Biochemist: We have a nanobody against the anaerobic ribonucleoside-triphosphate reductase-activating protein from Eubacteriales, each chain numbered sequentially.

Target: MNWAEIKTNDIANGEGVRTSLFVSGCRHHCKNCFNSITWDFGYGNLFTEETMEEIFDSVDHDWINGITLLGGEPFEPENQKVLVPFLVMFREKFPNKNVWCYTGFTFEEILGTTEPKSRAATDISKEMLSLIDVLVDGPFIEDLHSITLKFRGSSNQRIIDIKKTAEQKKIVLYLE

Starting nanobody: EVQLVESGGGLVQAGGSLRLSCVASGITLSRRMMAWYRQPPGNERDWVATILRDKTFYADSVKGRFTVSRDNAKNTLYLQMNSLEPEDTATYYCWDNQTDIWGQGTLVTVSS

In silico complex, binder last:
């Protein structure tokens, strides 16, 4: 997996102060995508042991609430295989910090309940969901864009509380 | 130059076991994210197992039968395959995340 950017002390991509990891690789190719350079799986830098430690060091402060996964598409099958091991390590080291994830897939696509089954539904995709606190799901749709939307680009996207959704067995929004 | 070389493939009867080896040169394997993949005849390459530091991850189809491990002194990644089934017939590849390099593959054929 490659990554395009790591933003420390980020207040724009999720609630609170965060370290944001912008992954590379996206097959959505949304019209007027803000991050079209990240469509290339080879763009940017390789995700290494040193990258993981850099992220851990960046969040090891009382004012940092957690991490955000975004950029290209975190739920591309290739990216899931790298991000799940990383998130397991993150959760173990920082049990009191949260994980936000932006995805162009829907929650239902990731669960594998859509027809036909999405490429996002892999052997590890449910484990990846269990390691995320807040999922911002759904494709960016320019015609539904508004600058007044908080933590999402277009009104079709949902801000899902993953833990509460799992407990209640229905979609529970973190923010409306 | 970084190279990954798989070995240990062959013909085995169903219910048998094999251990695959992936010897690395030009890199040190310790603590790295590495994986095994397999390509069944006429199919796409499928994920099998991943190791990162002391953590291991497995595809549902191999869980409980396969074990990924490494020997840092030999700079070698292993895949222990037990209770082999005909569906495990594939070319097996090792992969290093940090370099994005693949080995040449080793063929495993499981006969019924």

How does it sit?

Structural biologist: The binder's Met33 (CDR1), Leu52 and Phe57 (CDR2) cover a hydrophobic helical patch around target Pro85. Its Arg53 and Lys55 pair with nearby glutamates, CDR3 meets target Phe47 and Thr48, and framework Trp47 and Asp60 reach target Ile124 and Asp123. All structures and binding outcomes here come from computed predictions, not measurements.

Biochemist: Take Thr50Ile + Phe57Leu in CDR2. Thr50 grazes target Pro85, while Phe57 covers Val84, Pro85 and Val88. Gain, loss or wash?

Structural biologist: A predicted loss. Ile50 reaches target Lys81 and Leu57 finds Ile124, but Leu57 leaves Pro85 and Val88. Binder Met33 also loses Pro85, so thinner hydrophobic coverage may be responsible.

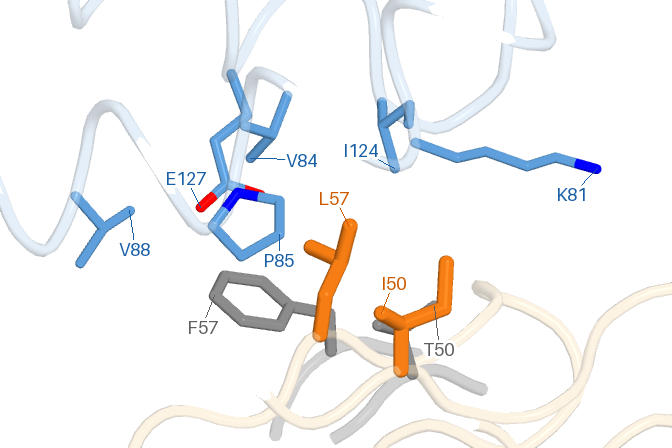
Phe57Leu + Thr50Ile near target Lys81 and Pro85, with old side chains gray, new ones orange and target residues blue. The close-ups each come from a single predicted structure, whose polar contacts are dashed; a bond that most other predictions lack is treated as absent in the text.

Biochemist: Asp54 has no steady contact, and Lys55 touches target Met89 and pairs with Glu92. Does Asp54Lys + Lys55His undermine the parent sequence?

Structural biologist: No, it builds on it in the prediction, becoming the new parent. Lys54 takes over the Glu92 salt bridge, while His55 hydrogen-bonds to Glu92 and meets target Val88. Removing negative charge near this acidic surface plausibly helps, though neither mutation is isolated.

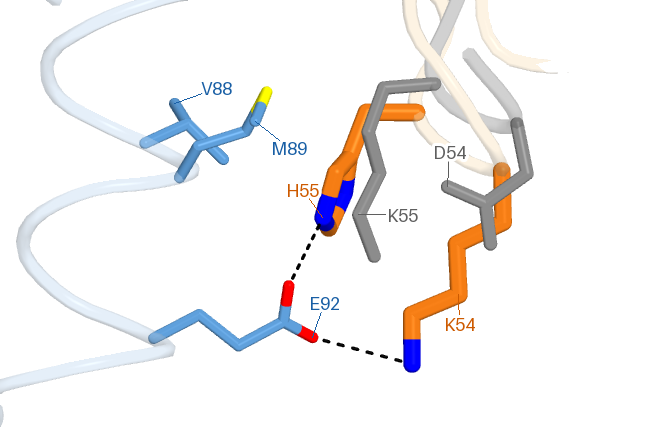
Lys55His + Asp54Lys beside target Val88, Met89 and Glu92.

Biochemist: Phe57 now touches target Val84, Pro85, Val88, Ile124 and Glu127. Is Phe57Trp expected to enhance or reduce affinity?

Structural biologist: It is expected to enhance it, and carries forward. Trp57 keeps Val84, Pro85 and Val88 and hydrogen-bonds to Glu127, although binder Lys54 loses its salt bridge. Indole probably fits because it combines a broad hydrophobic face with an NH donor.

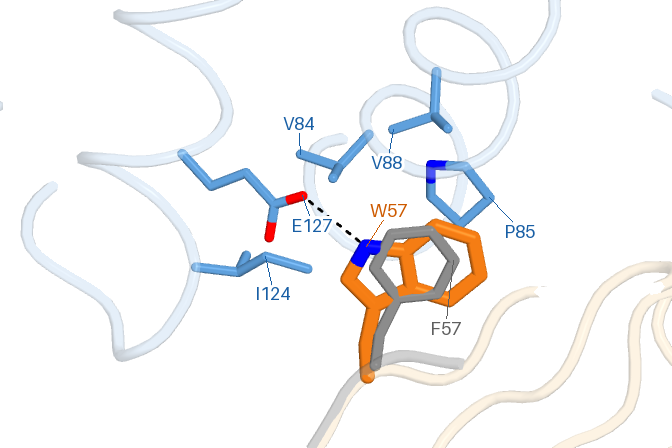
Phe57Trp beside target Val84, Pro85, Val88 and Glu127.

Biochemist: In CDR1, Leu29 has no stable partner and Arg32 brushes target Glu49. What happens with Leu29Val + Arg32Asn?

Structural biologist: Predicted binding is roughly unchanged, so the parent stays. Both replacements remain peripheral, which probably explains it.

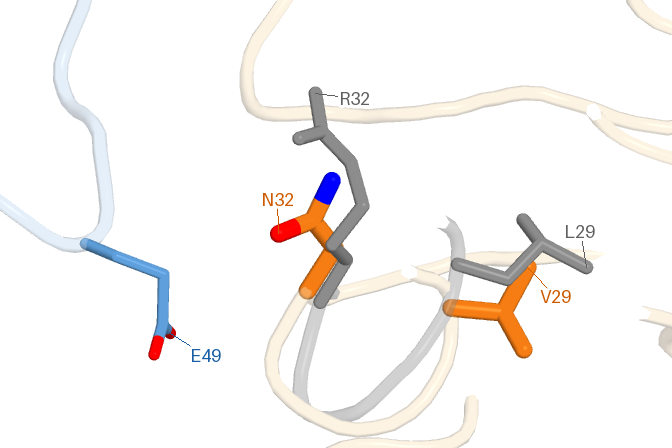
Arg32Asn + Leu29Val near target Glu49.

Biochemist: Arg31 skims target Glu49, Met33 makes a backbone hydrogen bond there and covers Val82 and Pro85, and Gln98 rests on Thr48. Quick check on Arg31Phe + Met33Ile + Gln98Tyr: gain, loss or wash?

Structural biologist: A large predicted loss, with no reliable placement. Branched isoleucine might fit poorly where flexible methionine lies, but the cause is unresolved.

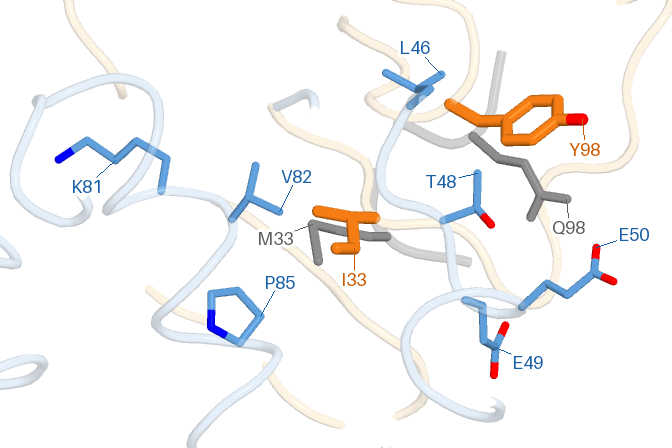
Gln98Tyr + Met33Ile near target Thr48, Val82 and Pro85.

Biochemist: Does Arg32Asn alone, replacing that light touch on target Glu49, undermine the parent?

Structural biologist: No, it keeps pace in the model, and the parent stays. Asn32 has no steady contact. Binder Arg53 and Gln98 pick up Glu49, without evident benefit.

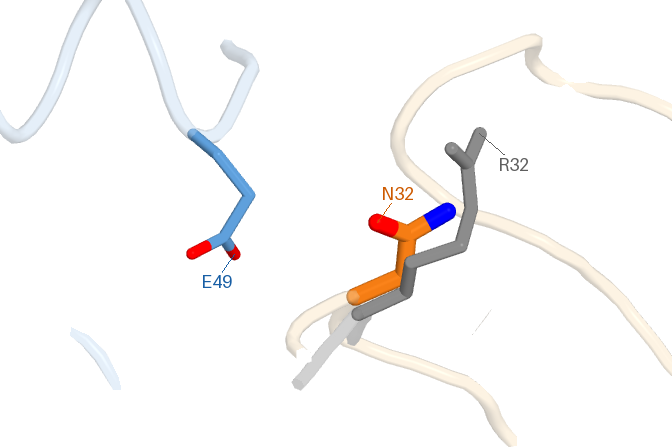
Arg32Asn near target Glu49.

Biochemist: Thr50 grazes target Pro85, Leu52 covers Pro85 and Met89, and Trp57 bridges the patch and Glu127. Should Thr50Leu + Leu52Ile + Trp57Arg enhance or reduce affinity?

Structural biologist: It is expected to reduce it sharply, and the binding mode becomes uncertain. Arginine could complement Glu127, but probably covers the hydrophobic patch poorly. The other mutations may contribute.

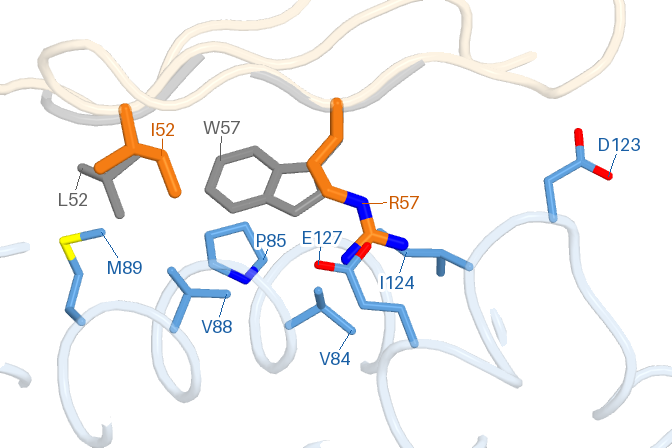
Trp57Arg + Leu52Ile, laid onto the earlier pose, near target Pro85, Met89 and Glu127.

Biochemist: Asn97 hydrogen-bonds to target Phe47's backbone, while Arg31 and Asp100 just reach Glu49 and Leu46, respectively. What happens with Arg31Glu + Asn97Gly + Asp100Ser?

Structural biologist: Predicted binding gets much weaker, without a dependable pose. Glycine has no side chain to hydrogen-bond, and Glu31 puts negative charge near target Glu49. Either could matter.

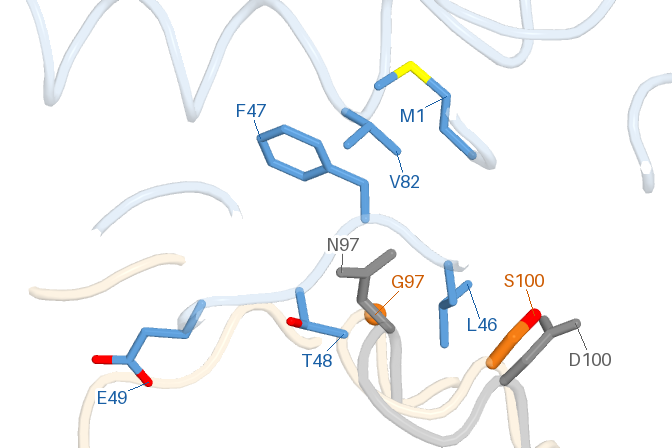
Asn97Gly + Asp100Ser near target Leu46 and Phe47.

Biochemist: Leu52 and Trp57 both lie against target Pro85. Leu52Asn + Trp57Met: gain, loss or wash?

Structural biologist: A heavy predicted loss, with no convincing docking. Polar asparagine likely suits the patch badly, and methionine lacks indole's ring and donor.

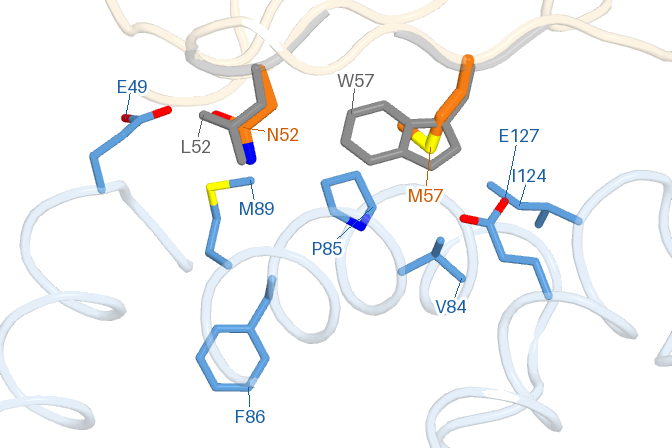
Trp57Met + Leu52Asn, laid onto the earlier pose, near target Val84, Pro85 and Met89.

Biochemist: Trp57 hydrogen-bonds to target Glu127, Asn97 to Phe47, and Asp100 brushes Leu46. Does Trp57Tyr + Asn97Asp + Asp100Asn undermine that?

Structural biologist: Yes, severely in the prediction, leaving the pose unsettled. Tyrosine remains aromatic, so one suspect is Asp97, whose side chain cannot donate a hydrogen bond to a backbone carbonyl.

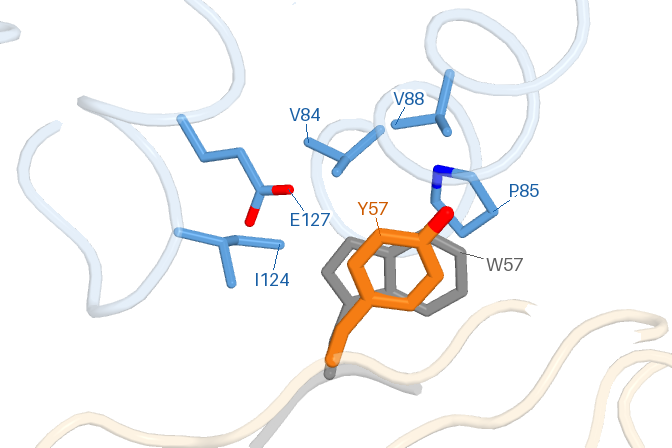
Trp57Tyr near target Val84, Pro85, Val88 and Glu127.

Biochemist: Arg53 pairs with target Glu53 and touches Met89, while Trp57 spans the patch. Is Arg53Asp + Trp57Leu expected to enhance or reduce affinity?

Structural biologist: It is expected to reduce it greatly. Asp53 keeps Met89 but loses the salt bridge, and Leu57 gives up Val88 and Glu127. Charge repulsion and reduced coverage probably compound.

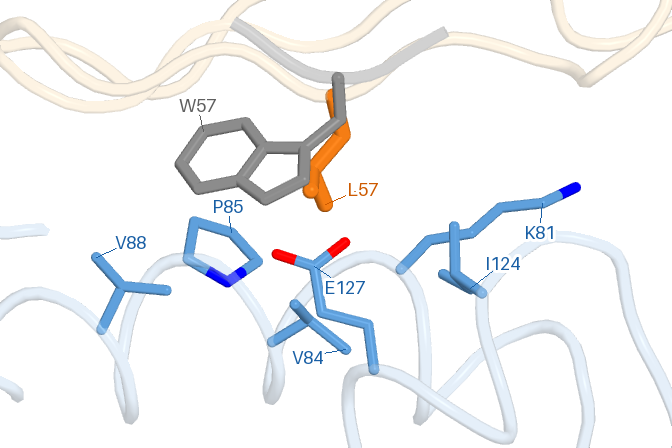
Trp57Leu near target Val84, Pro85, Val88 and Glu127.

Biochemist: What happens with Trp57Phe + Asn97Ile + Gln98Ser? The old residues contact the target's patch and Glu127, Phe47, and Thr48, respectively.

Structural biologist: Modelled binding weakens greatly. Phe57 still covers the patch, Ile97 meets target Val82 and Ser98 keeps Thr48. The hydrogen bonds to Glu127 and Phe47 vanish, however, and packing apparently cannot compensate.

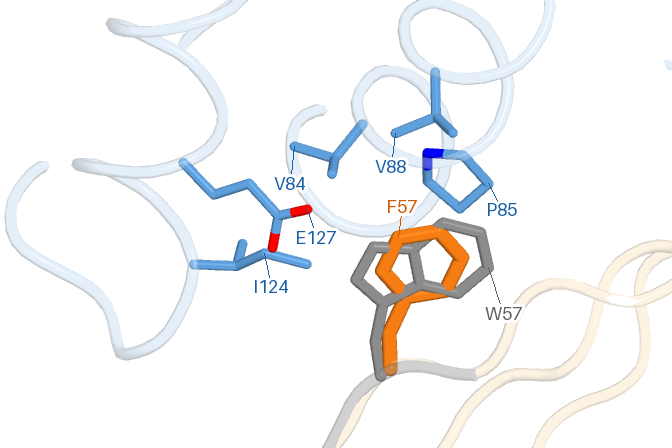
Trp57Phe near target Pro85, Ile124 and Glu127.

Biochemist: His55 touches target Val88, Met89 and Glu92, while Asn97 and Gln98 hold Phe47 and Thr48. His55Lys + Asn97Tyr + Gln98Thr: gain, loss or wash?

Structural biologist: A steep predicted loss, with no trustworthy pose. The starting design accommodates Lys55, so the CDR3 changes seem likelier causes.

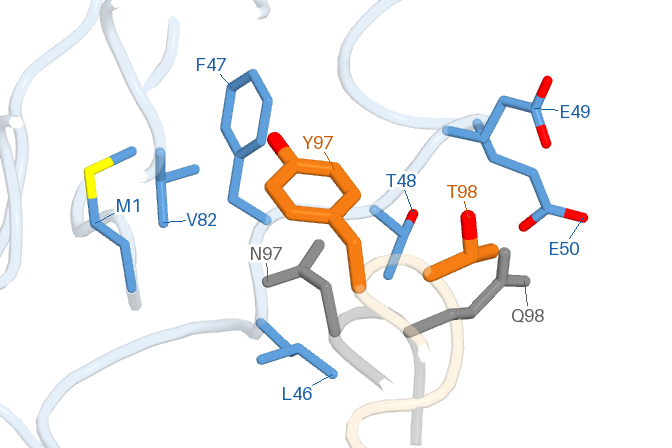
Asn97Tyr + Gln98Thr near target Phe47 and Thr48.

Biochemist: Met33 contacts target Glu49, Val82 and Pro85, while Arg32 and Asp100 only skim Glu49 and Leu46. Does Arg32Asn + Met33Trp + Asp100Asn undermine the parent?

Structural biologist: No, the prediction improves on it, giving a new parent. Trp33 spans target Phe47, Thr48, Glu49, Val82 and Pro85, and Asn100 settles against Leu46. Asn32 hydrogen-bonds to Glu49, which binder Arg53 and Asn97 also engage. Arg32Asn alone is neutral, so the broad indole is a plausible driver, though not isolated.

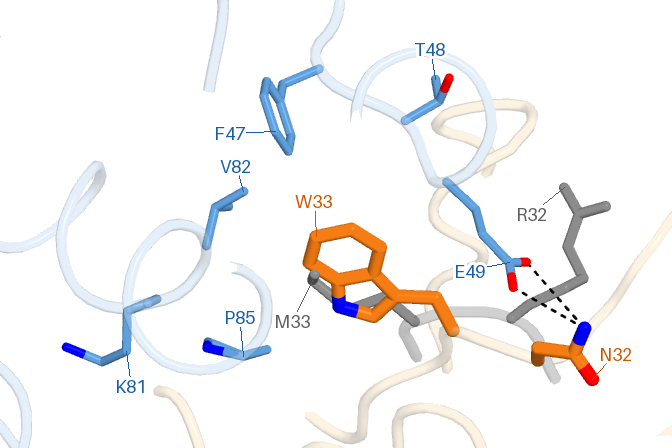
Met33Trp + Arg32Asn beside target Phe47, Glu49, Val82 and Pro85.

Biochemist: Trp33 spans that surface, Leu52 covers target Pro85 and Met89, and Arg53 pairs with Glu49 and Glu53. Should Trp33Phe + Leu52Thr + Arg53Lys enhance or reduce affinity?

Structural biologist: A large reduction is expected, and the nanobody sits differently. Phe33 touches target Phe47, Met52 and Met89, Thr52 hydrogen-bonds to Glu49, and Lys53 pairs with Glu50. None touches Pro85, suggesting these smaller side chains cannot hold the original fit.

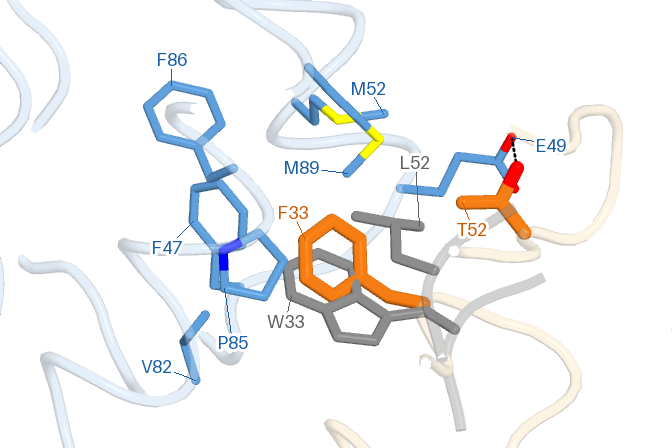
Trp33Phe + Leu52Thr near target Phe47, Glu49, Met52 and Met89.

Biochemist: Trp33 and Leu52 share target Pro85, and Asn97 hydrogen-bonds to the backbone of Phe47 and Glu49. What happens with Trp33Arg + Leu52Ser + Asn97Val?

Structural biologist: Predicted binding falls sharply, and no placement is credible. The design probably sacrifices both hydrophobic cover and polar anchoring.

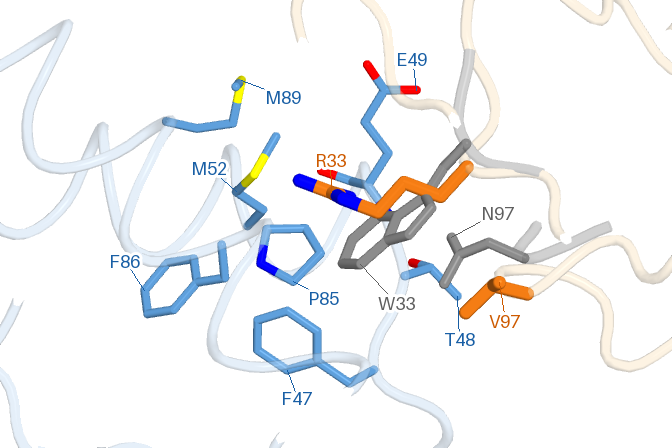
Trp33Arg + Asn97Val, laid onto the earlier pose, near target Phe47, Glu49 and Pro85.

Biochemist: Which design comes out best?

Structural biologist: The one carrying Arg32Asn + Met33Trp + Asp54Lys + Lys55His + Phe57Trp + Asp100Asn. Its interface is confidently modelled, and its predicted binding far exceeds the start's.

Final nanobody: EVQLVESGGGLVQAGGSLRLSCVASGITLSRNWMAWYRQPPGNERDWVATILRKHTWYADSVKGRFTVSRDNAKNTLYLQMNSLEPEDTATYYCWDNQTNIWGQGTLVTVSS

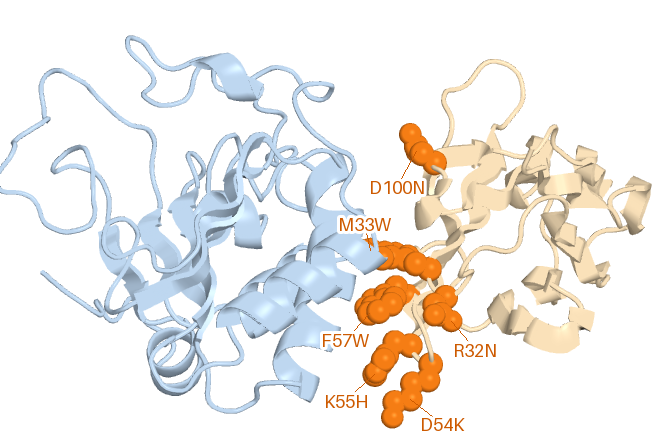
The final complex, target pale blue and binder pale orange, with side chains that differ from the start as orange spheres.

Biochemist: So what does this target want?

Structural biologist: The predictions favor broad hydrophobic coverage around target Pro85, supplied by binder Trp33, Leu52 and Trp57. Around that, they favor positive charge or hydrogen-bond donors facing the target's glutamates: Arg53 for Glu49 and Glu53, His55 for Glu92, and Trp57 for Glu127. Binder Asn97 adds a compact amide against the target's loop backbone.

They disfavor shrinking the tryptophans, making binder position 52 polar, placing acids near the glutamates, or replacing Asn97. Those warnings come from combined mutations, so individual blame remains an inference. Only Phe57Trp shows a predicted gain on its own.